User: What is the target, and where does the binder sit?

Expert: It is a metal-dependent transcriptional regulator from Euryarchaeota, possibly one domain of it. A two-helix minibinder covers a hydrophobic patch bordered by polar residues. All structures and outcomes here are computed, not measured.

User: The target sequence is: MVSENTEEYLEAIWVLEEKGQKIRIIDLADHLNIKPPSVLEKLKKLEEEKLVTYNKNEGIKFTKKGEMGGKMVIRAHRILESLFAYLRIEEDDMEKLSCACEHISKGTVNKICTFLNHPETCPHGKKIPRGECCKNI

The starting binder is: NKFSPGMSTKERLRRIIKYIKIIIKIARQIIKLLKEEAAEEKDKKSKKSIKKLIKILKNNIKKLKKKYAKVKKKLQ

Folding the sequences together gives this model.
């Protein structure tokens, strides 16, 4: 399992990849609301950990290892958002609350997913990556 | 469909009360599940996150109980 700061970056890269465009350093900086030099410094560490690749022509891309990590983080996040929406927790707090709790284990995420009857999309209309619990319909 | 055309103010308030009670019941059910998960969880980071989640849900129940009280007073 990667650090909380690393998970935040993988989640951001996942969201930006869903938009289907090349991910530049400025795109990630804007998404995370931090300055580009801080992003560049972290990207070098992410490359050392073999989670992403970066070059000017292709931009920021997941490796297979990074994609697996990003999938786990985004799934936890979107399942938690779905739980909060189901329980009518206010929309403006939903993102912050999901981020605060998204480090729950895969097993617990799957139990919440099952409780919610395996939602396919989150409250923002984004796909929720499927987990082991979802394969049995 | 929270409301229908022609529904009286008191009917709307009674539906809100019923809805609040249902949400609180569901929140308590998931809290019970999460307490069981926290008790079995060996990873400290995950256990801490589950406990945060339980606290968030309990706080939401407190907010819903306050709303319930306000709506019930309007029904006088």
């Amino acid at each position: 399992m990667v650090s909380e700061n690393t998970e935040e970056y993988l989640e951001a890269i996942w969201v930006l990849e869903e938009k289907g465009q090349k991910i530049r350093i400025i795109d990630l900086a804007d998404h995370l609301n931090i300055k580009p030099p801080s992003v560049l410094e972290k990207l070098k560490k992410l490359e050392e950990e073999k989670l992403v690749t970066y070059n000017k022509n292709e931009g920021i891309k997941f490796t297979k290892k990074g994609e697996m990590g990003g999938k786990m983080v985004i799934r936890a996040h979107r399942i938690l958002e779905s739980l909060f929406a189901y329980l009518r927790i206010e929309e403006d707090d939903m993102e912050k609350l999901s981020c605060a709790c998204e480090h729950i284990s895969k097993g617990t995420v799957n139990k919440i997913c099952t409780f919610l009857n395996h939602p396919e999309t989150c409250p923002h209309g984004k796909k929720i990556p499927r987990g082991e619990c979802c394969k049995n319909i | 469909n929270k409301f229908s055309p022609g529904m009286s103010t008191k009917e709307r308030l009674r539906r809100i009360i019923k809805y609040i009670k249902i949400i609180i019941k569901i929140a308590r059910q998931i809290i019970k599940l999460l307490k069981e998960e926290a008790a079995e969880e060996k990873d400290k980071k995950s256990k801490k996150s589950i406990k945060k989640l339980i606290k968030i849900l309990k706080n939401n129940i407190k907010k819903l109980k306050k709303k319930y009280a306000k709506v019930k007073k309007k029904l006088q």

I name mutations on the binder and their partners on the target. Lys52 grazes Ala100 and Cys101, while Ile56 packs against Phe84 and Leu97. How do Lys52→Ala and Ile56→Trp change predicted affinity?

Expert: It falls sharply, with no reliable pose. Tryptophan may be too bulky here. We keep the parent sequence, meaning the best design so far.

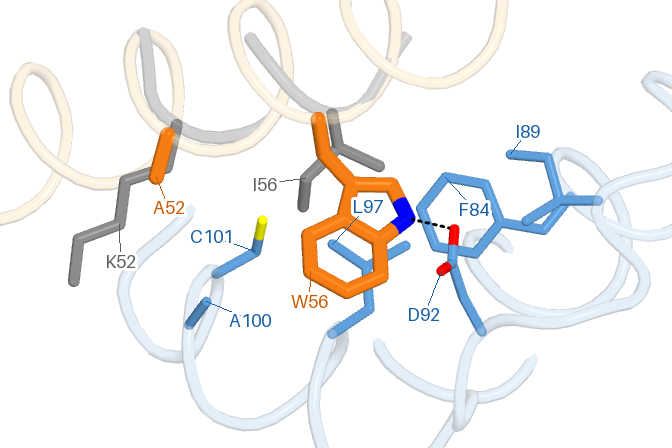
Ile56→Trp and Lys52→Ala near target Phe84, Leu97 and Ala100, with old side chains gray, new ones orange and target residues blue. These views use one predicted model apiece and draw its polar contacts as dashes; the text goes by what most predictions agree on, which may be fewer bonds.

User: Lys45 touches Glu4 and His103. Do Lys45→Met and Ile56→Val improve on the parent sequence?

Expert: Yes, predicted binding improves, and both carry forward. Methionine adds target Met1, perhaps a better match for a nonpolar chain, while valine keeps Phe84 and Leu97. Either could be responsible.

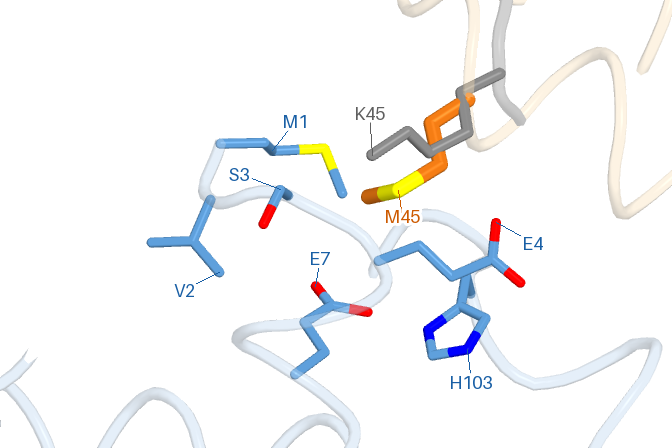
Lys45→Met near target Met1, Glu4 and His103.

User: Ile26 contacts Tyr86, Leu87 and Phe115; Gln29, Phe115; and Leu53, Leu80, Phe84 and Cys101. What do Ile26→Thr, Gln29→Asp, Met45→Ala and Leu53→Phe do to binding strength?

Expert: Predicted strength drops greatly. Aspartate loses Phe115 and alanine only brushes His103. Lost packing may contribute, as may crowding by phenylalanine.

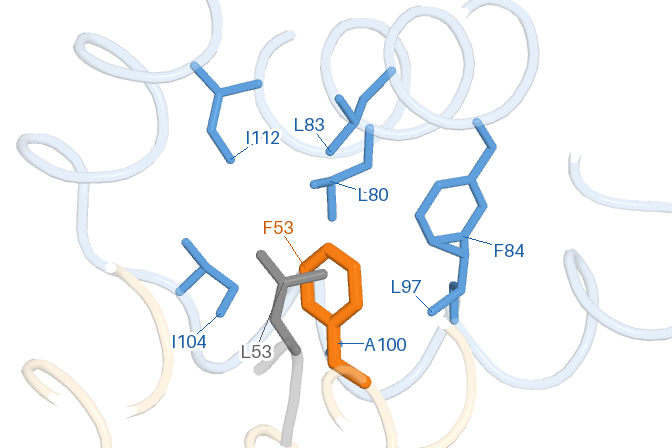
Leu53→Phe among target Leu80, Leu83, Phe84 and Ile104.

User: Glu41 hydrogen-bonds to Ser105, Ser49 bonds to His103's backbone, and Leu57 touches Phe84 and Leu87. How does affinity respond to Ile26→Phe, Glu41→Asp, Ser49→Tyr and Leu57→Tyr?

Expert: Predicted affinity plunges, and no dependable pose emerges. Three new rings may overcrowd the interface.

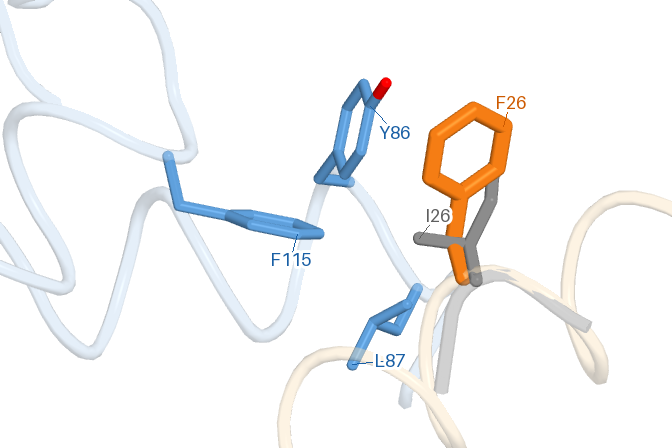
Ile26→Phe, overlaid on the earlier pose, near target Tyr86, Leu87 and Phe115.

User: Lys48 has no steady partner, while Asn60 bonds to Leu87's backbone and touches Ile89. Are Ile26→Tyr, Lys48→Arg, Ser49→Gly and Asn60→His an improvement?

Expert: Yes, in the predictions, and all four join the parent sequence. Tyrosine packs only against Tyr86, arginine grazes Glu4, glycine gives up serine's hydrogen bond, and histidine keeps asparagine's contacts. These contacts do not explain the gain.

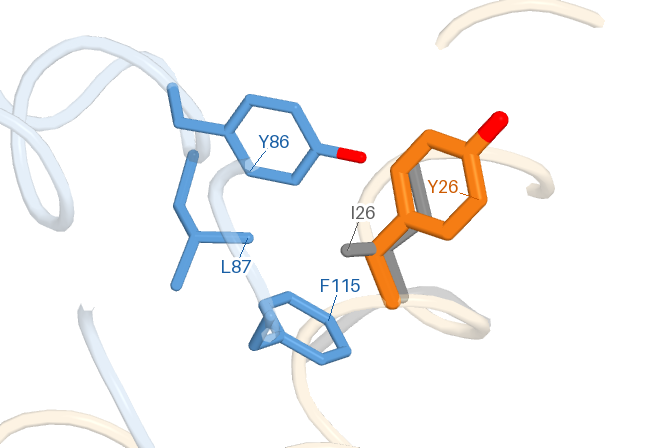
Ile26→Tyr near target Tyr86, Leu87 and Phe115.

User: Leu34 rests against Ile112, and Lys52 skims Ala100 and Cys101. What is the impact of Leu34→Asn and Lys52→Trp?

Expert: Predicted binding weakens greatly. Tryptophan packs against Ala100, but asparagine loses Ile112 and the binder shifts. A polar side chain probably suits that hydrophobic partner poorly.

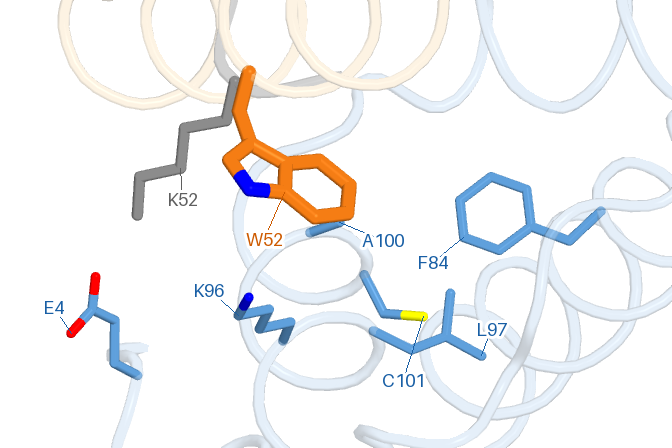
Lys52→Trp near target Leu97, Ala100 and Cys101.

User: Glu37 hydrogen-bonds to Thr108 and forms a salt bridge with Lys111. What happens to affinity with Glu37→Gln and Leu53→Ile?

Expert: Predicted affinity holds steady, so neither is kept. Glutamine only packs against Lys111, suggesting the salt bridge is dispensable. Isoleucine trades Phe84 for Ile104, and its leucine-like size probably helps it fit.

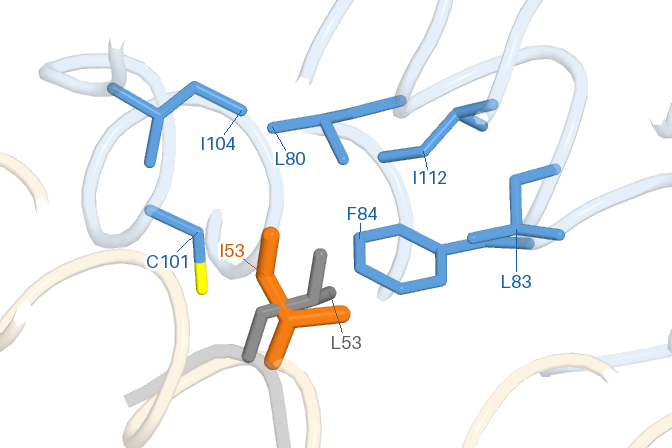
Leu53→Ile among target Leu80, Phe84, Cys101 and Ile104.

User: Asn1 has no lasting contact, and Tyr19 hydrogen-bonds to Arg88. Do Asn1→Asp, Tyr19→Phe, Glu37→Asp and Leu53→Tyr beat the parent sequence?

Expert: No, they are a large predicted setback. Phenylalanine loses the hydrogen bond, while Asp37 keeps the salt bridge. Tyr53 reaches more target residues, yet several contacts on the binder's first helix vanish, so its ring may wedge the surfaces apart.

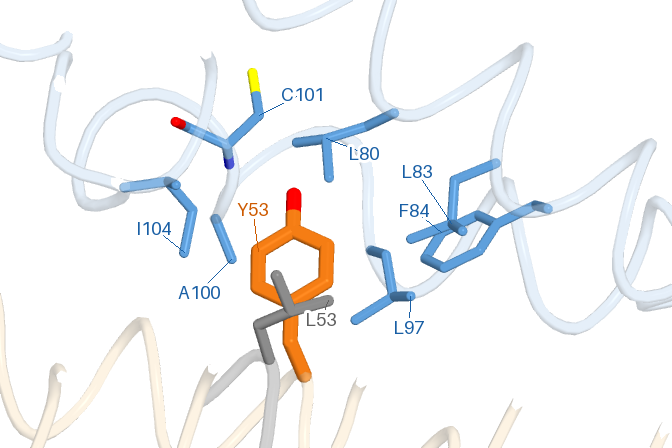
Leu53→Tyr among target Leu80, Phe84, Leu97 and Cys101.

User: Leu33 touches Lys111, while Ser46 touches Ile104 and hydrogen-bonds to Ser105. How do Leu33→Met and Ser46→Arg affect binding strength?

Expert: Predicted strength is about the same, and the parent sequence stays. Methionine keeps Lys111. Arginine gains a salt bridge with Glu7 but loses the Ser105 bonds, possibly an even trade.

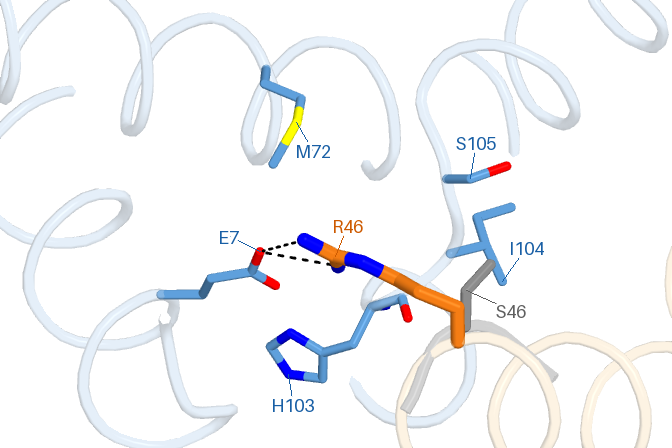
Ser46→Arg near target Glu7, His103 and Ser105.

User: Tyr26 lies against Tyr86, and Leu53 against Leu80, Phe84 and Cys101. How do Tyr26→Trp and Leu53→Trp change affinity?

Expert: Predicted affinity falls steeply, although Trp26 adds Phe115 and Trp53 adds Leu97 and Ile104. Extra contacts evidently need not mean a better fit, and bulk at 53 is again a suspect.

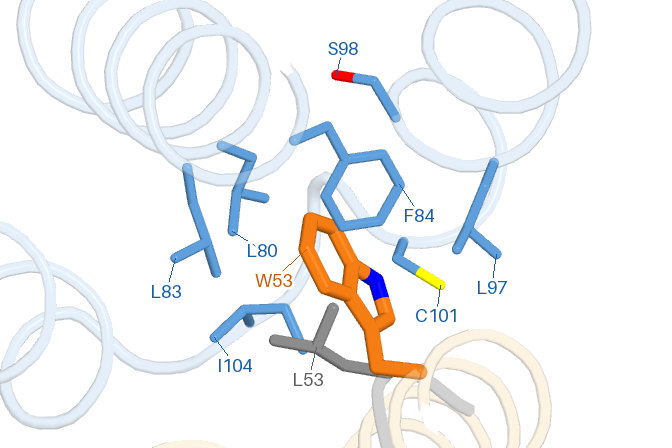
Leu53→Trp among target Leu80, Phe84, Leu97 and Ile104.

User: Ala27 sits against Leu87, and Leu33 against Lys111. Are Ala27→Met and Leu33→Met an improvement?

Expert: No, predicted binding is worse. Both keep their partners, and Met33 adds Ile112. Since Met33 also appears in a neutral step, crowding at 27 seems the likelier cause.

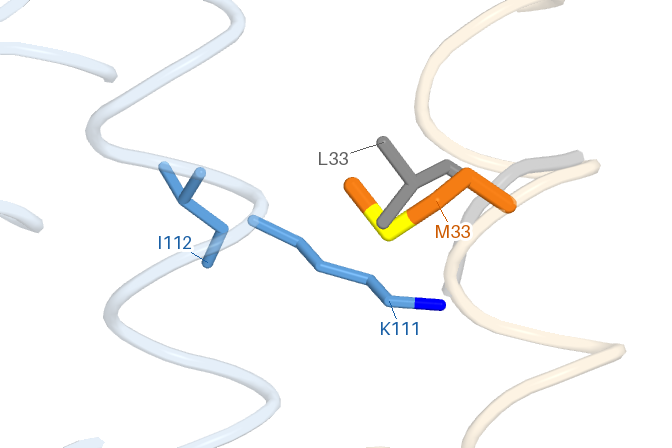
Leu33→Met beside target Lys111 and Ile112.

User: Tyr19 bonds to Arg88, and Ile50 packs against Ile104 and Thr108. What is the impact of Tyr19→Asp and Ile50→Met?

Expert: Predicted strength barely moves, so neither is adopted. Methionine keeps both partners, apparently an adequate hydrophobic substitute. Aspartate fails to engage Arg88 despite its opposite charge.

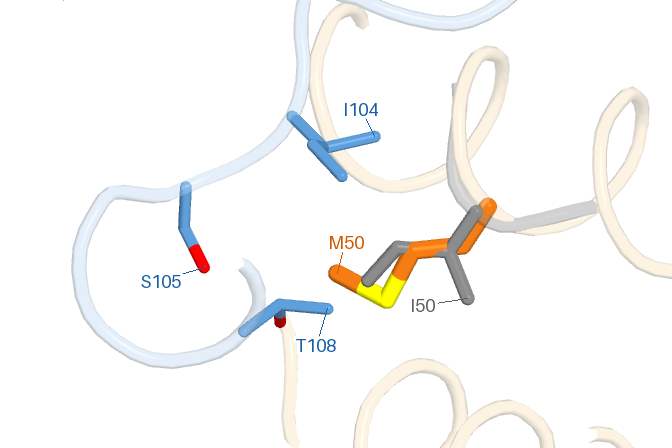
Ile50→Met near target Ile104 and Thr108.

User: Met45 now touches Ser3, Glu4 and His103, and His60 contacts Leu87 and Ile89. How does affinity respond to Leu33→Tyr, Met45→Tyr, Leu53→Val and His60→Gly?

Expert: Predicted affinity drops heavily, with no trustworthy pose. Valine may underfill the hydrophobic patch and glycine may loosen the helix, but four mutations obscure the cause.

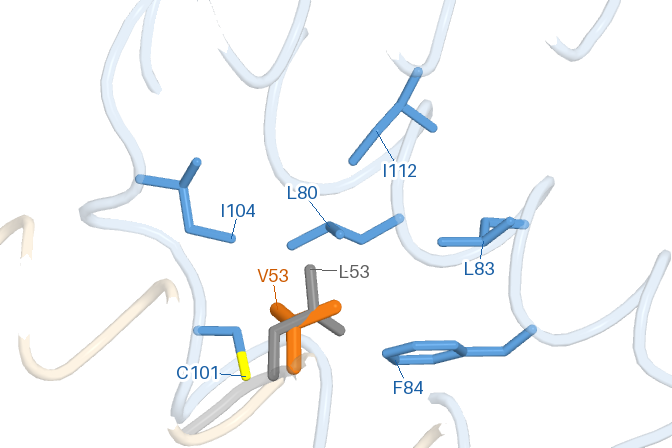
Leu53→Val near target Leu80, Phe84 and Cys101.

User: Ala27 meets Leu87, and Leu53 meets Leu80, Phe84 and Cys101. Do Ala27→Ser and Leu53→Phe improve on the parent sequence?

Expert: No, the prediction is far worse. Serine scarcely reaches Leu87, while phenylalanine leaves Cys101 for Leu97, Ala100 and Ile104. The binder shifts, perhaps to accommodate the ring.

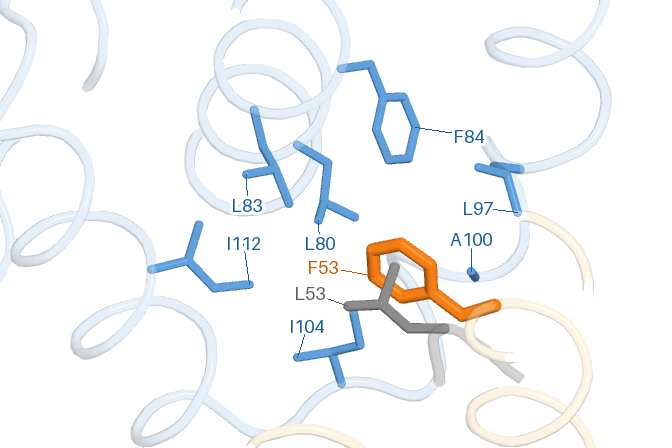
Leu53→Phe among target Phe84, Leu97, Ala100 and Ile104.

User: Tyr19 contacts Arg88, and Gly49 brushes Cys101, His103 and Ile104. What do Tyr19→Lys and Gly49→Gln do to binding strength?

Expert: Predicted strength is essentially unaffected, and neither carries forward. Glutamine bonds to the backbone of Ala100, Glu102 and His103, while lysine puts positive charge near Arg88. These effects may cancel, or both may be minor.

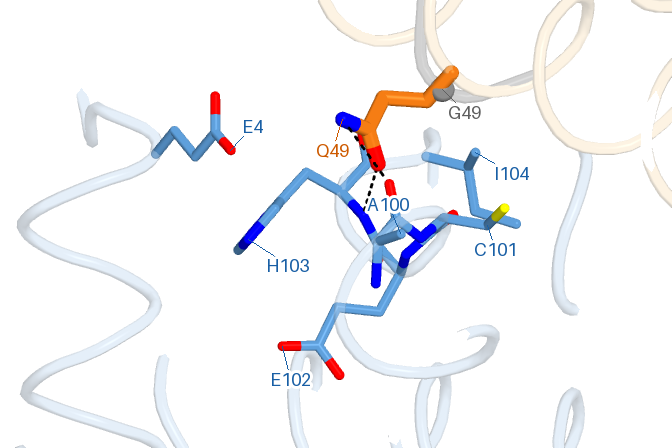
Gly49→Gln near target Ala100, Glu102 and His103.

User: Glu41 hydrogen-bonds to Ser105. How does affinity change with Glu41→Lys and Leu53→Phe?

Expert: Predicted affinity falls sharply. Lysine only grazes Ser105, and phenylalanine swaps Cys101 for Ile104. Some neutral steps also lose that hydrogen bond, which points toward the ring.

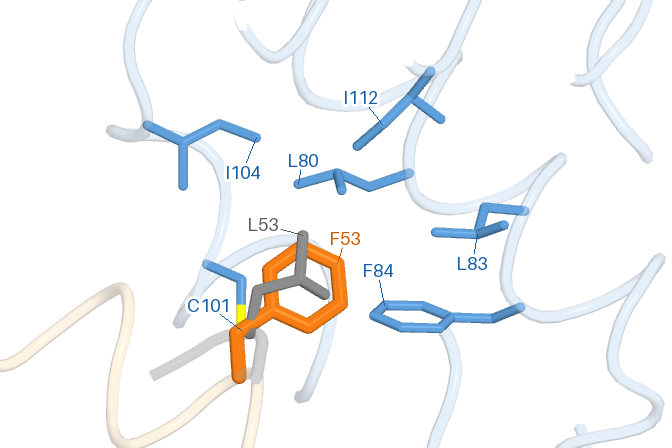
Leu53→Phe among target Leu80, Phe84 and Ile104.

User: Asp43 touches Met1, and Tyr19 touches Arg88. Are Tyr19→Asp and Asp43→Ser an improvement?

Expert: No, they are predicted to be roughly equal, so the parent sequence stands. Neither new residue holds a steady contact, suggesting these peripheral interactions contribute little.

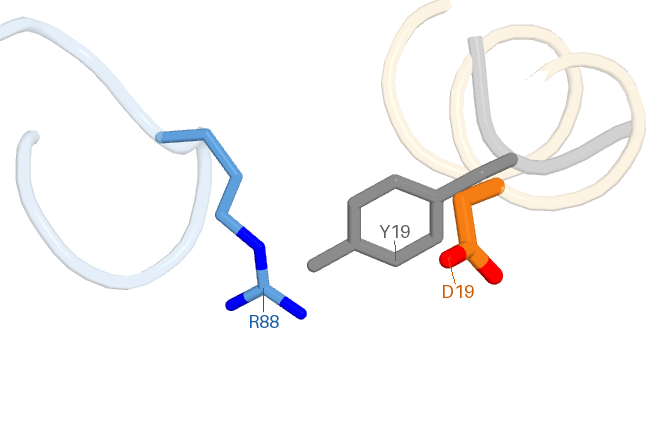
Tyr19→Asp near target Arg88.

User: Glu37 pairs with Lys111 and Thr108, and Arg48 grazes Glu4. What is the impact of Glu37→Lys and Arg48→Lys?

Expert: Predicted binding weakens greatly. Lys48 has no steady partner, and Lys37 touches Thr108 and Lys111 without the hydrogen bond or salt bridge. Since glutamine is tolerated at 37, repulsion from Lys111 is a plausible cause.

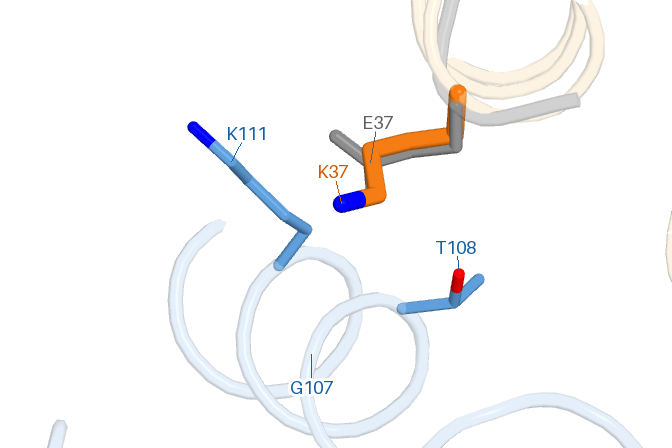
Glu37→Lys near target Thr108 and Lys111.

User: Which design is best overall?

Expert: The one carrying Ile26→Tyr, Lys45→Met, Lys48→Arg, Ser49→Gly, Ile56→Val and Asn60→His. It has a confidently modelled interface and is predicted to bind better than the start.

Its sequence is: NKFSPGMSTKERLRRIIKYIKIIIKYARQIIKLLKEEAAEEKDKMSKRGIKKLIKVLKNHIKKLKKKYAKVKKKLQ

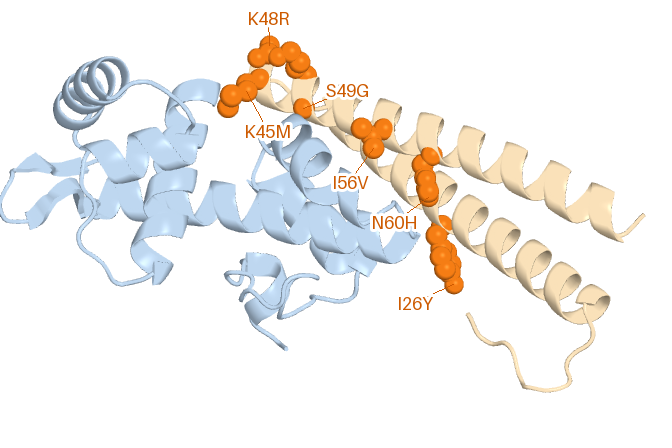
The final complex, with the target pale blue, the binder pale orange and side chains that differ from the start as orange spheres.

User: What does this target want from a binder?

Expert: The predictions favor modestly sized hydrophobic side chains at the center: leucine or isoleucine at binder position 53 against target Leu80 and Cys101, and Val56 against Phe84 and Leu97. Binder Ile23 and a small Ala27 cover target Leu87, while Ile30, Leu34 and Ile50 meet Leu83, Ile112 and Ile104, respectively.

Around that core, the favored binder places Tyr26 against target Tyr86, Met45 by Glu4 and His103, and His60 at Leu87's backbone. Glutamate or glutamine suits position 37, while positions 19, 43 and 46 appear flexible.

The predictions disfavor aromatic rings at 53 most consistently, and probably also bulk at 27 or 56, a polar residue at 34 and positive charge at 37. Every step combines mutations, so these individual preferences remain inferences.